Biochemist: The target is ribonuclease VapC from Acidobacteriota: MILPDVNILLYAHDENSEFHAVASAWLKSVLSTEQVFFSWHTITGFLRIITNHRVSANPLTIVQAVEIVESWLEPDNSHLISLEKKNWPLFSAMLTDGQASGNLVMDAHLAAMAASSGAILASTDRDFLRFSGIKVINPIKDVN

The starting nanobody, numbered sequentially along its chain, is: EVQLVESGGGLVQAGGSLRLSCVASGIDLSAHVMAWYRQPPGNERDWVATIFETYTDYADSVKGRFTVSRDNAKNTLYLQMNSLEPEDTATYYCWDWDNDIWGQGTLVTVSS

This is the structural model for those sequences.
């Protein structure tokens, strides 16, 4: 079971990135062989960045970006998940034990989703190492 | 109150290197989409590089020569510029896309 972070999804669909080939191949493999989990935060993060002409070398149209997300959600092994009220103790523990204040709160949210679903978190972000009780992989080489 | 302050600009010979810094105050820039832009003399601002968490992207004109990074502990965005060319002469700006805030800019002059 895999939960991709937005950074991996951006690389997989940014043809001008040096990591595009490896991220794209990895995502295609995972979507065909694994149970894959997406969050509304990951989807909205992808959509807002990949379509922005001022922050991307080769931005997609919103129609193109929507079609990509539809392709992620169409397979039966793809799931759109969110935290429920019953998950608050898990999320609050991620926040306090990981000392995740400010902008790190979004990382703790994703970590809690990975823990609650039993998924391996796939990310290029080393900040996830602060959270215990989750497994994190980097499908591409870490450049930061 | 959010402020971005660029520094590290100056005069450098072609083939040289500079590292620009952008210090943020009033925000934690680590979760923001941040970018570097440059404005050559008499021209419009051109996009140079973007960083979001560990995701980075570059304009074709700077790929392989420039590297955007940040130090979250110092709340600072960096642009490492190598193999500088006279065409890189510009005022360089950092931009916080999430807040739509620009810094004041730092001038880079590359002499032949």
């Amino acid at each position: 079971m895999i939960l991709p972070d937005v950074n991996i999804l951006l690389y997989a669909h940014d043809e001008n990135s040096e990591f595009h080939a490896v991220a794209s191949a990895w995502l295609k493999s995972v979507l065909s062989t694994e149970q894959v989990f997406f969050s509304w935060h990951t989807i909205t993060g992808f959509l807002r960045i990949i379509t922005n002409h001022r922050v991307s070398a080769n931005p997609l149209t919103i129609v193109q970006a929507v079609e990509i997300v539809e392709s992620w959600l169409e397979p039966d092994n793809s799931h759109l998940i969110s935290l429920e009220k019953k998950n608050w103790p898990l999320f609050s523990a991620m926040l306090t034990d990981g000392q995740a204040s400010g902008n790190l709160v979004m990382d703790a949210h994703l970590a809690a989703m990975a823990a609650s679903s039993g998924a391996i978190l796939a990310s290029t972000d080393r900040d996830f190492l602060r959270f215990s009780g989750i497994k994190v992989i980097n499908p591409i080489k870490d450049v930061n | 109150e959010v402020q971005l302050v660029e520094s590290g600009g100056g005069l450098v010979q072609a083939g040289g290197s500079l590292r620009l810094s952008c210090v943020a105050s009033g925000i934690d820039l680590s979760a923001h989409v941040m970018a570097w832009y440059r404005q050559p003399p008499g021209n419009e601002r051109d996009w140079v590089a973007t960083i979001f968490e560990t995701y980075t992207d570059y304009a074709d004109s700077v790929k392989g020569r420039f590297t955007v990074s940040r130090d979250n502990a110092k709340n600072t965005l960096y642009l490492q510029m190598n193999s500088l060319e006279p065409e890189d002469t510009a005022t360089y700006y950092c931009w916080d896309w999430d807040n739509d805030i620009w810094g004041q800019g730092t001038l880079v002059t590359v002499s032949s």

Structural biologist: Every structure and binding effect here comes from computation rather than experiment.

Biochemist: How do you rate A31S+T54A+D57N+D98N?

Structural biologist: Very harmful to predicted binding. In the starting design, our reference, CDR2's Thr54 hydrogen-bonds to target Asn7 and Thr124, and CDR3's Asp98 forms a salt bridge with target Arg48. Losing that hydroxyl and charge may matter, but the mutant cannot be placed reliably.

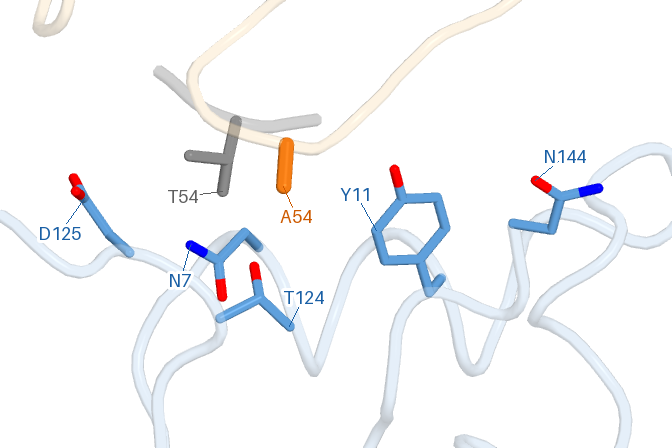
T54A is shown near target Asn7, Tyr11, Thr124 and Asp125, with the old side chain gray, the new one orange and target residues blue. Throughout, dashed lines are the polar contacts of just the one model drawn; the text follows the consensus of the predictions, so the two can differ.

Biochemist: What does W95I+W97H do to complex formation?

Structural biologist: It is predicted to be strongly disfavoured. These CDR3 tryptophans lie against target Arg48, Asn52, Arg54 and Val55. Smaller side chains probably cover less of that patch, though the mutant's position is uncertain.

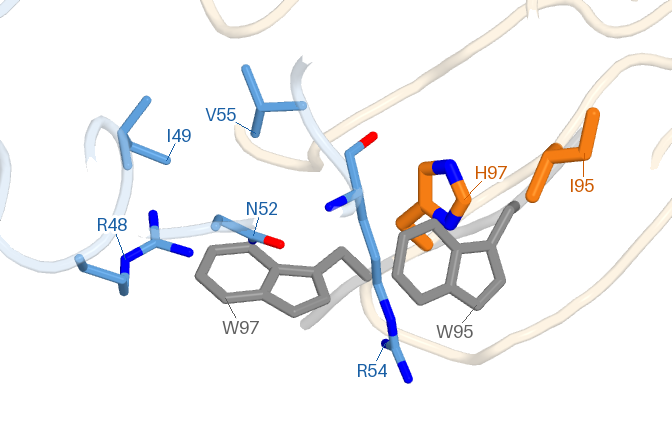
W95I+W97H is shown with target Arg48, Asn52, Arg54 and Val55.

Biochemist: What binding outcome do you expect from D28Y+T56N?

Structural biologist: Weaker binding is predicted. CDR1's Asp28 hydrogen-bonds to target Asn103, and CDR2's Thr56 makes a backbone hydrogen bond with target Tyr11. Tyrosine may be too bulky here, but no dependable model of the complex emerges.

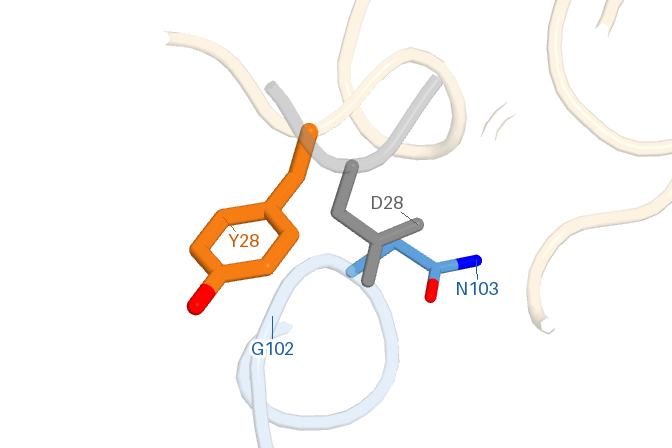
D28Y is shown beside target Gly102 and Asn103.

Biochemist: How would you rate S30A+T54I+Y55M+Y58M?

Structural biologist: Very harmful in the prediction, with no trustworthy placement. It removes hydroxyls from binder Ser30, Thr54 and Tyr55, residues that hydrogen-bond to target Asn103, Asn7 and Asp14, respectively. Those losses are plausible causes; binder Tyr58 only grazes the target.

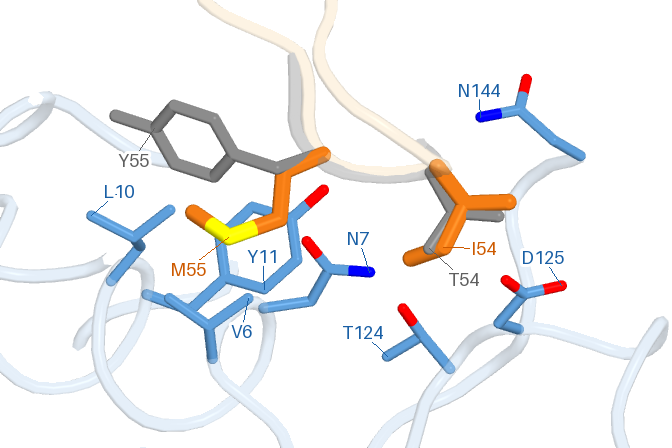
T54I+Y55M is laid onto the earlier design's pose, near target Asn7, Leu10, Tyr11 and Thr124.

Biochemist: And complex formation with H32D+D57T?

Structural biologist: Predicted to be strongly favoured, so this becomes the reference. CDR2's Asp57 sits close to target Asp14, like charge against like. Threonine hydrogen-bonds to that aspartate instead, giving up a bond to the backbone of target Ala57. Relieved repulsion is the likely explanation, since CDR1's position 32 hardly meets the target before or after, but neither replacement is tested alone.

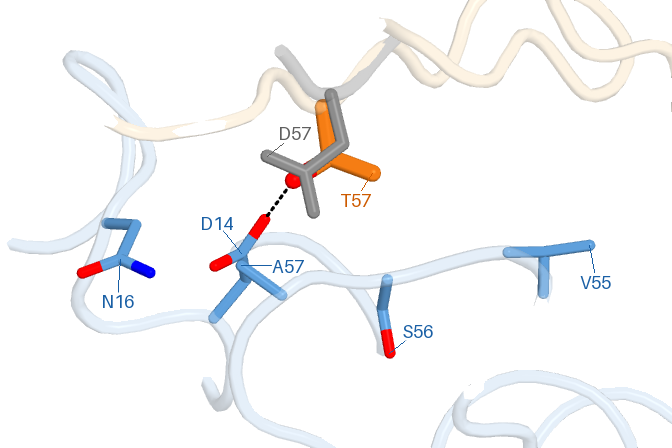
D57T is shown with target Asp14, Asn16 and Ala57.

Biochemist: What is expected of A31K+Y55W+W97L+D98E?

Structural biologist: Improved predicted binding, and all four carry forward. CDR1's Lys31 keeps alanine's contact with target Asn103 and adds salt bridges to target Asp107, Asp125 and Asp127. Binder Trp55 preserves tyrosine's contacts while reaching target Ile49. In CDR3, Glu98 still pairs with target Arg48, and Asp100 now pairs with target Arg54. These gains apparently outweigh binder Leu97's looser contact and Ser30's lost hydrogen bond.

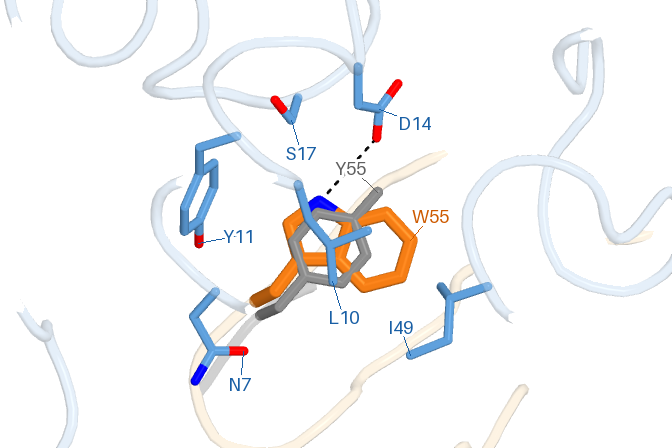
Y55W is shown among target Asn7, Leu10, Tyr11, Asp14 and Ile49.

Biochemist: What is your rating of S30G+T57P?

Structural biologist: Harmful to modelled binding. Binder position 30 stays marginal, but Pro57 cannot donate threonine's hydrogen bond to target Asp14. Neighbouring binder Thr56 also loses its backbone bond with target Tyr11, perhaps because proline constrains the loop.

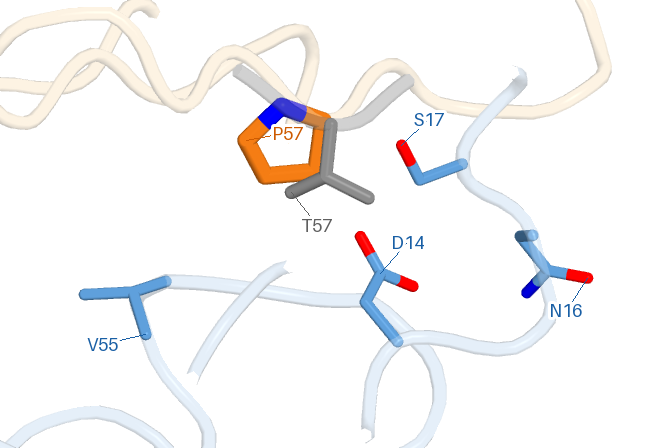
T57P is shown near target Asp14 and Val55.

Biochemist: How does F52L+T54Y affect complex formation?

Structural biologist: It should be strongly disfavoured, by prediction. CDR2's Phe52 rests on hydrophobic target Val6, Leu10 and Ile49, a patch that leucine only skims. Binder Tyr54 stays against target Thr124 without threonine's hydrogen bond, and binder Thr56 again loses its backbone bond. Either replacement could loosen the fit.

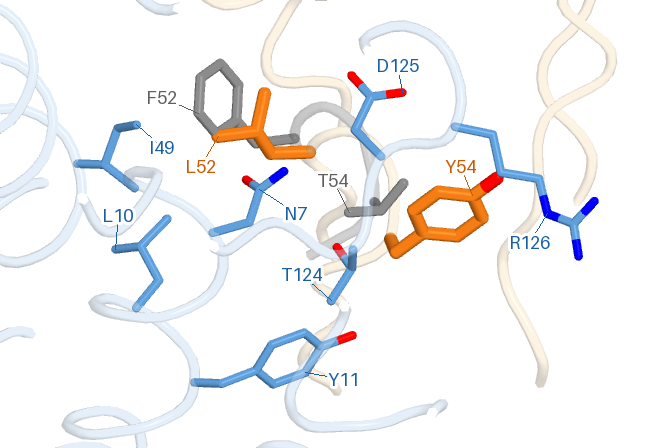
F52L+T54Y is shown with target Leu10, Ile49, Thr124 and Asp125.

Biochemist: What do you expect for W55I+L97T?

Structural biologist: Much weaker predicted binding, and an unresolved pose. Binder Leu97 contributes little contact, so I suspect the loss of Trp55. Isoleucine has neither its broad face for target Leu10 and Tyr11 nor its hydrogen-bond donor for target Asp14.

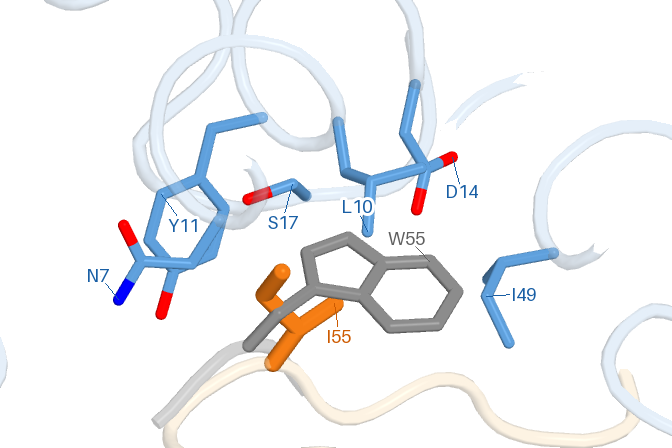
W55I is shown beside target Leu10, Tyr11, Asp14 and Ile49.

Biochemist: How does V33G+E53R rate?

Structural biologist: Beneficial in the prediction, making it the new reference. CDR2's Glu53 hydrogen-bonds to target Asn7 but crowds acidic target Asp5, Asp107 and Asp125. Arginine trades that arrangement for a salt bridge to Asp107, and binder Ser30 regains its hydrogen bond. The charge reversal probably outweighs the loss of CDR1 Val33's contacts with target Ile49 and Val55.

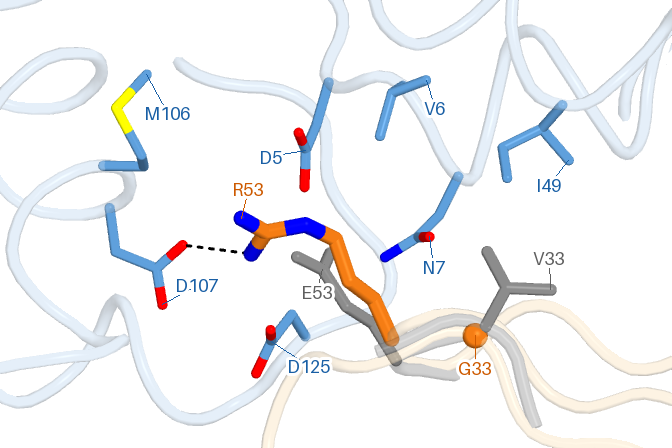
V33G+E53R is shown with target Asp5, Ile49, Asp107 and Asp125.

Biochemist: What happens to complex formation with K31E+R53D+W55Y+T57S?

Structural biologist: It is computed to be strongly disfavoured. Binder positions 31 and 53 both lose their salt bridges, and binder Asp53 faces the target's aspartates, presumably restoring repulsion. Binder Tyr55 and Ser57 still hydrogen-bond to target Asp14, although tyrosine falls short of target Ile49.

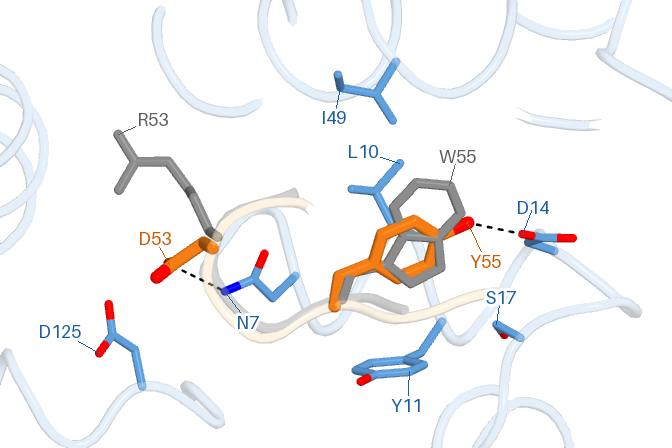
R53D+W55Y is shown near target Tyr11, Asp14, Ile49 and Asp125.

Biochemist: What outcome is expected from D28I+K31R+T54N+T57Y?

Structural biologist: A large drop in predicted binding. Binder Arg31 keeps the positive charge, but the CDR2 threonines that hydrogen-bond to target Asn7, Thr124 and Asp14 give way to larger residues. They may fit poorly, though the complex is too uncertain to tell.

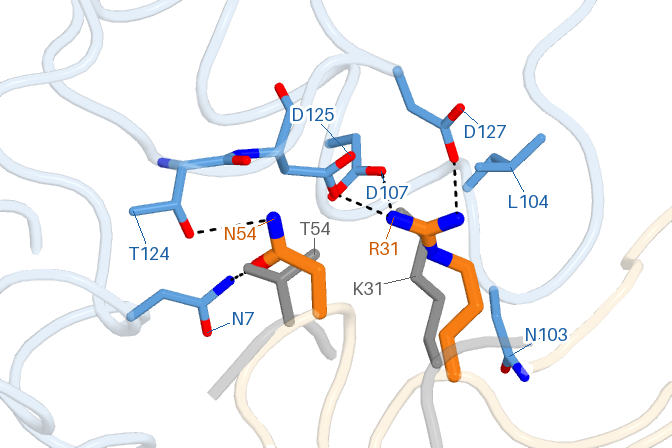
K31R+T54N is shown with target Asn7, Asp107, Thr124, Asp125 and Asp127.

Biochemist: Your rating for D32N+W55L?

Structural biologist: Very harmful to predicted binding, with no settled orientation. Binder Asp32 only brushes target Asn103, whereas Trp55 spans the target's surface from Asn7 to Ile49. Leucine, like isoleucine, may be an inadequate substitute for the ring.

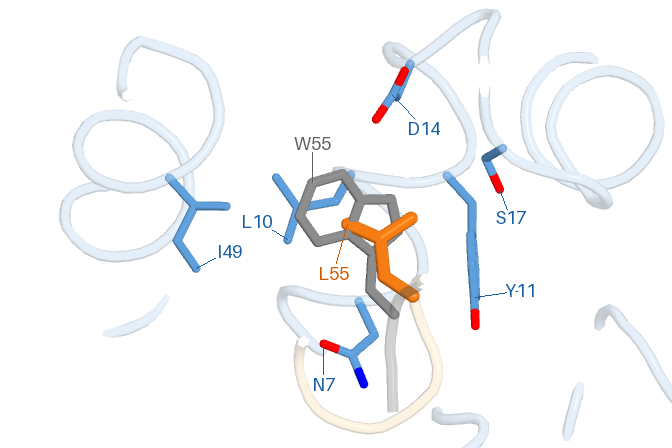
W55L is shown among target Asn7, Leu10, Tyr11, Asp14 and Ile49.

Biochemist: What about complex formation with D32N+W55Y+T57S+L97D?

Structural biologist: Predicted to be strongly disfavoured, even though binder Asp97 gains a salt bridge to target Arg48 and a hydrogen bond to target Asn52. Binder Tyr55 and Ser57 keep their bonds to target Asp14, while Tyr55 misses target Ile49 and binder Thr54 loses packing against target Thr124. The contacts don't readily explain so large a drop.

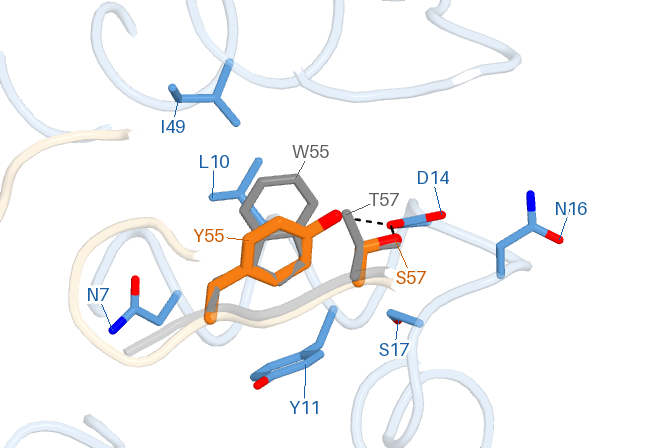
W55Y+T57S is shown with target Tyr11, Asp14, Asn16 and Ile49.

Biochemist: What should we expect from T57V+D100E?

Structural biologist: Much diminished predicted binding. Valine has threonine's shape without its hydroxyl, and binder Val57 leans on target Asn16 instead of bonding to target Asp14. Binder Trp55 loses its bond to Asp14 too. Binder Glu100 keeps aspartate's charge but not its salt bridge to target Arg54, so both replacements may contribute.

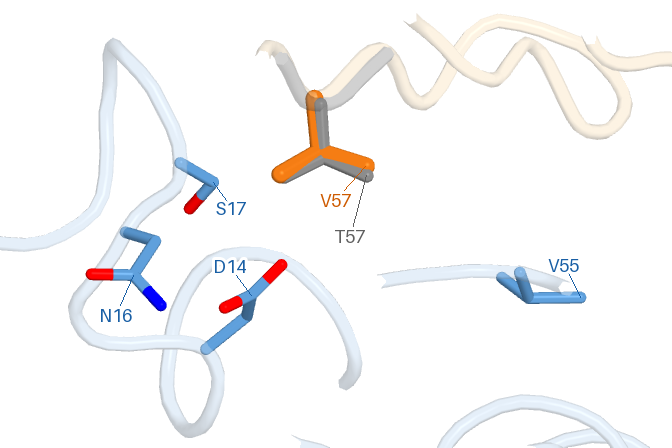
T57V is shown beside target Asp14 and Asn16.

Biochemist: How do you rate D28N+K31A+D32Q+D100Y?

Structural biologist: Very harmful, according to the prediction. Binder Lys31 and Asp100 form salt bridges with the target's aspartate cluster and Arg54, respectively, and both become neutral. That seems a likely cause, but the mutant has no credible docked structure.

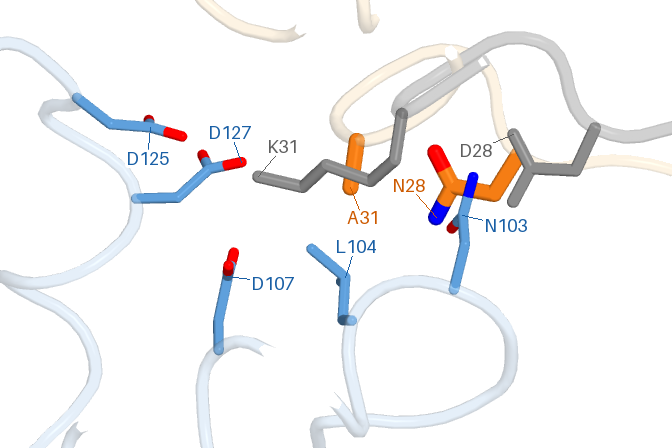
D28N+K31A is shown near target Asn103, Asp107, Asp125 and Asp127.

Biochemist: And the effect of L29I+L97Y on complex formation?

Structural biologist: It is predicted to be disfavoured. CDR1's position 29 remains peripheral. Binder Tyr97 presses against target Ile49 and Val55 more than leucine does, but binder Trp95 loses contact with that valine. The rings may compete for space, though that is tentative.

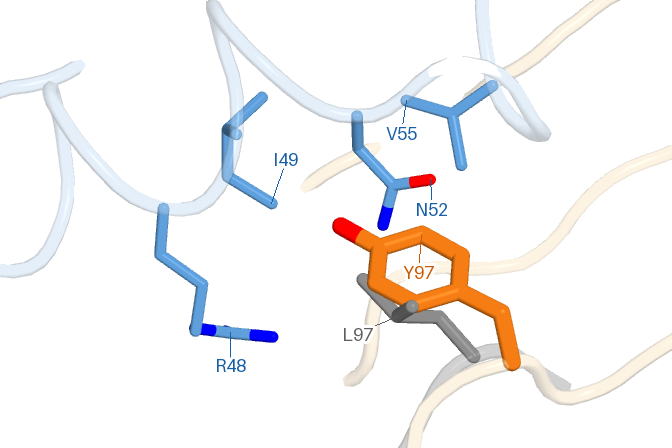
L97Y is shown with target Arg48, Ile49, Asn52 and Val55.

Biochemist: Which design comes out best overall?

Structural biologist: The one carrying A31K+H32D+V33G+E53R+Y55W+D57T+W97L+D98E, with a confidently modelled interface and far better predicted binding than the start: EVQLVESGGGLVQAGGSLRLSCVASGIDLSKDGMAWYRQPPGNERDWVATIFRTWTTYADSVKGRFTVSRDNAKNTLYLQMNSLEPEDTATYYCWDLENDIWGQGTLVTVSS

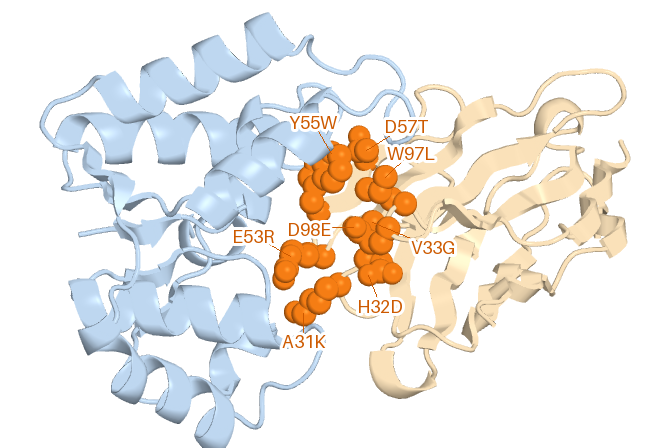
The whole final complex shows the target in pale blue, the binder in pale orange and the side chains that differ from the start as orange spheres.

Biochemist: So what does this target want from a binder?

Structural biologist: The predictions favour matched charges around an aromatic centre, although the replacements come in groups and individual credit is inferred. Positive binder residues, Lys31 and Arg53, suit the acidic cluster around target Asp107. Negative ones, Glu98 and Asp100, suit target Arg48 and Arg54.

CDR2 carries the centre. The models favour Phe52 and Trp55 against target Leu10 and Ile49, with compact hydroxyl-bearing Thr54 bonding to target Asn7 and Thr124, and Thr57 to target Asp14. Binder Tyr37, Trp47, Thr50 and Trp95 hold the target's loop from Arg54 to Ala57, while binder Asp28 and Ser30 bond to target Asn103.

The predictions argue against acids at binder positions 31, 53 and 57, aliphatic residues at 52 or 55, and giving up threonine at 54 or 57. Extra contacts at binder position 97 do not by themselves guarantee better predicted binding.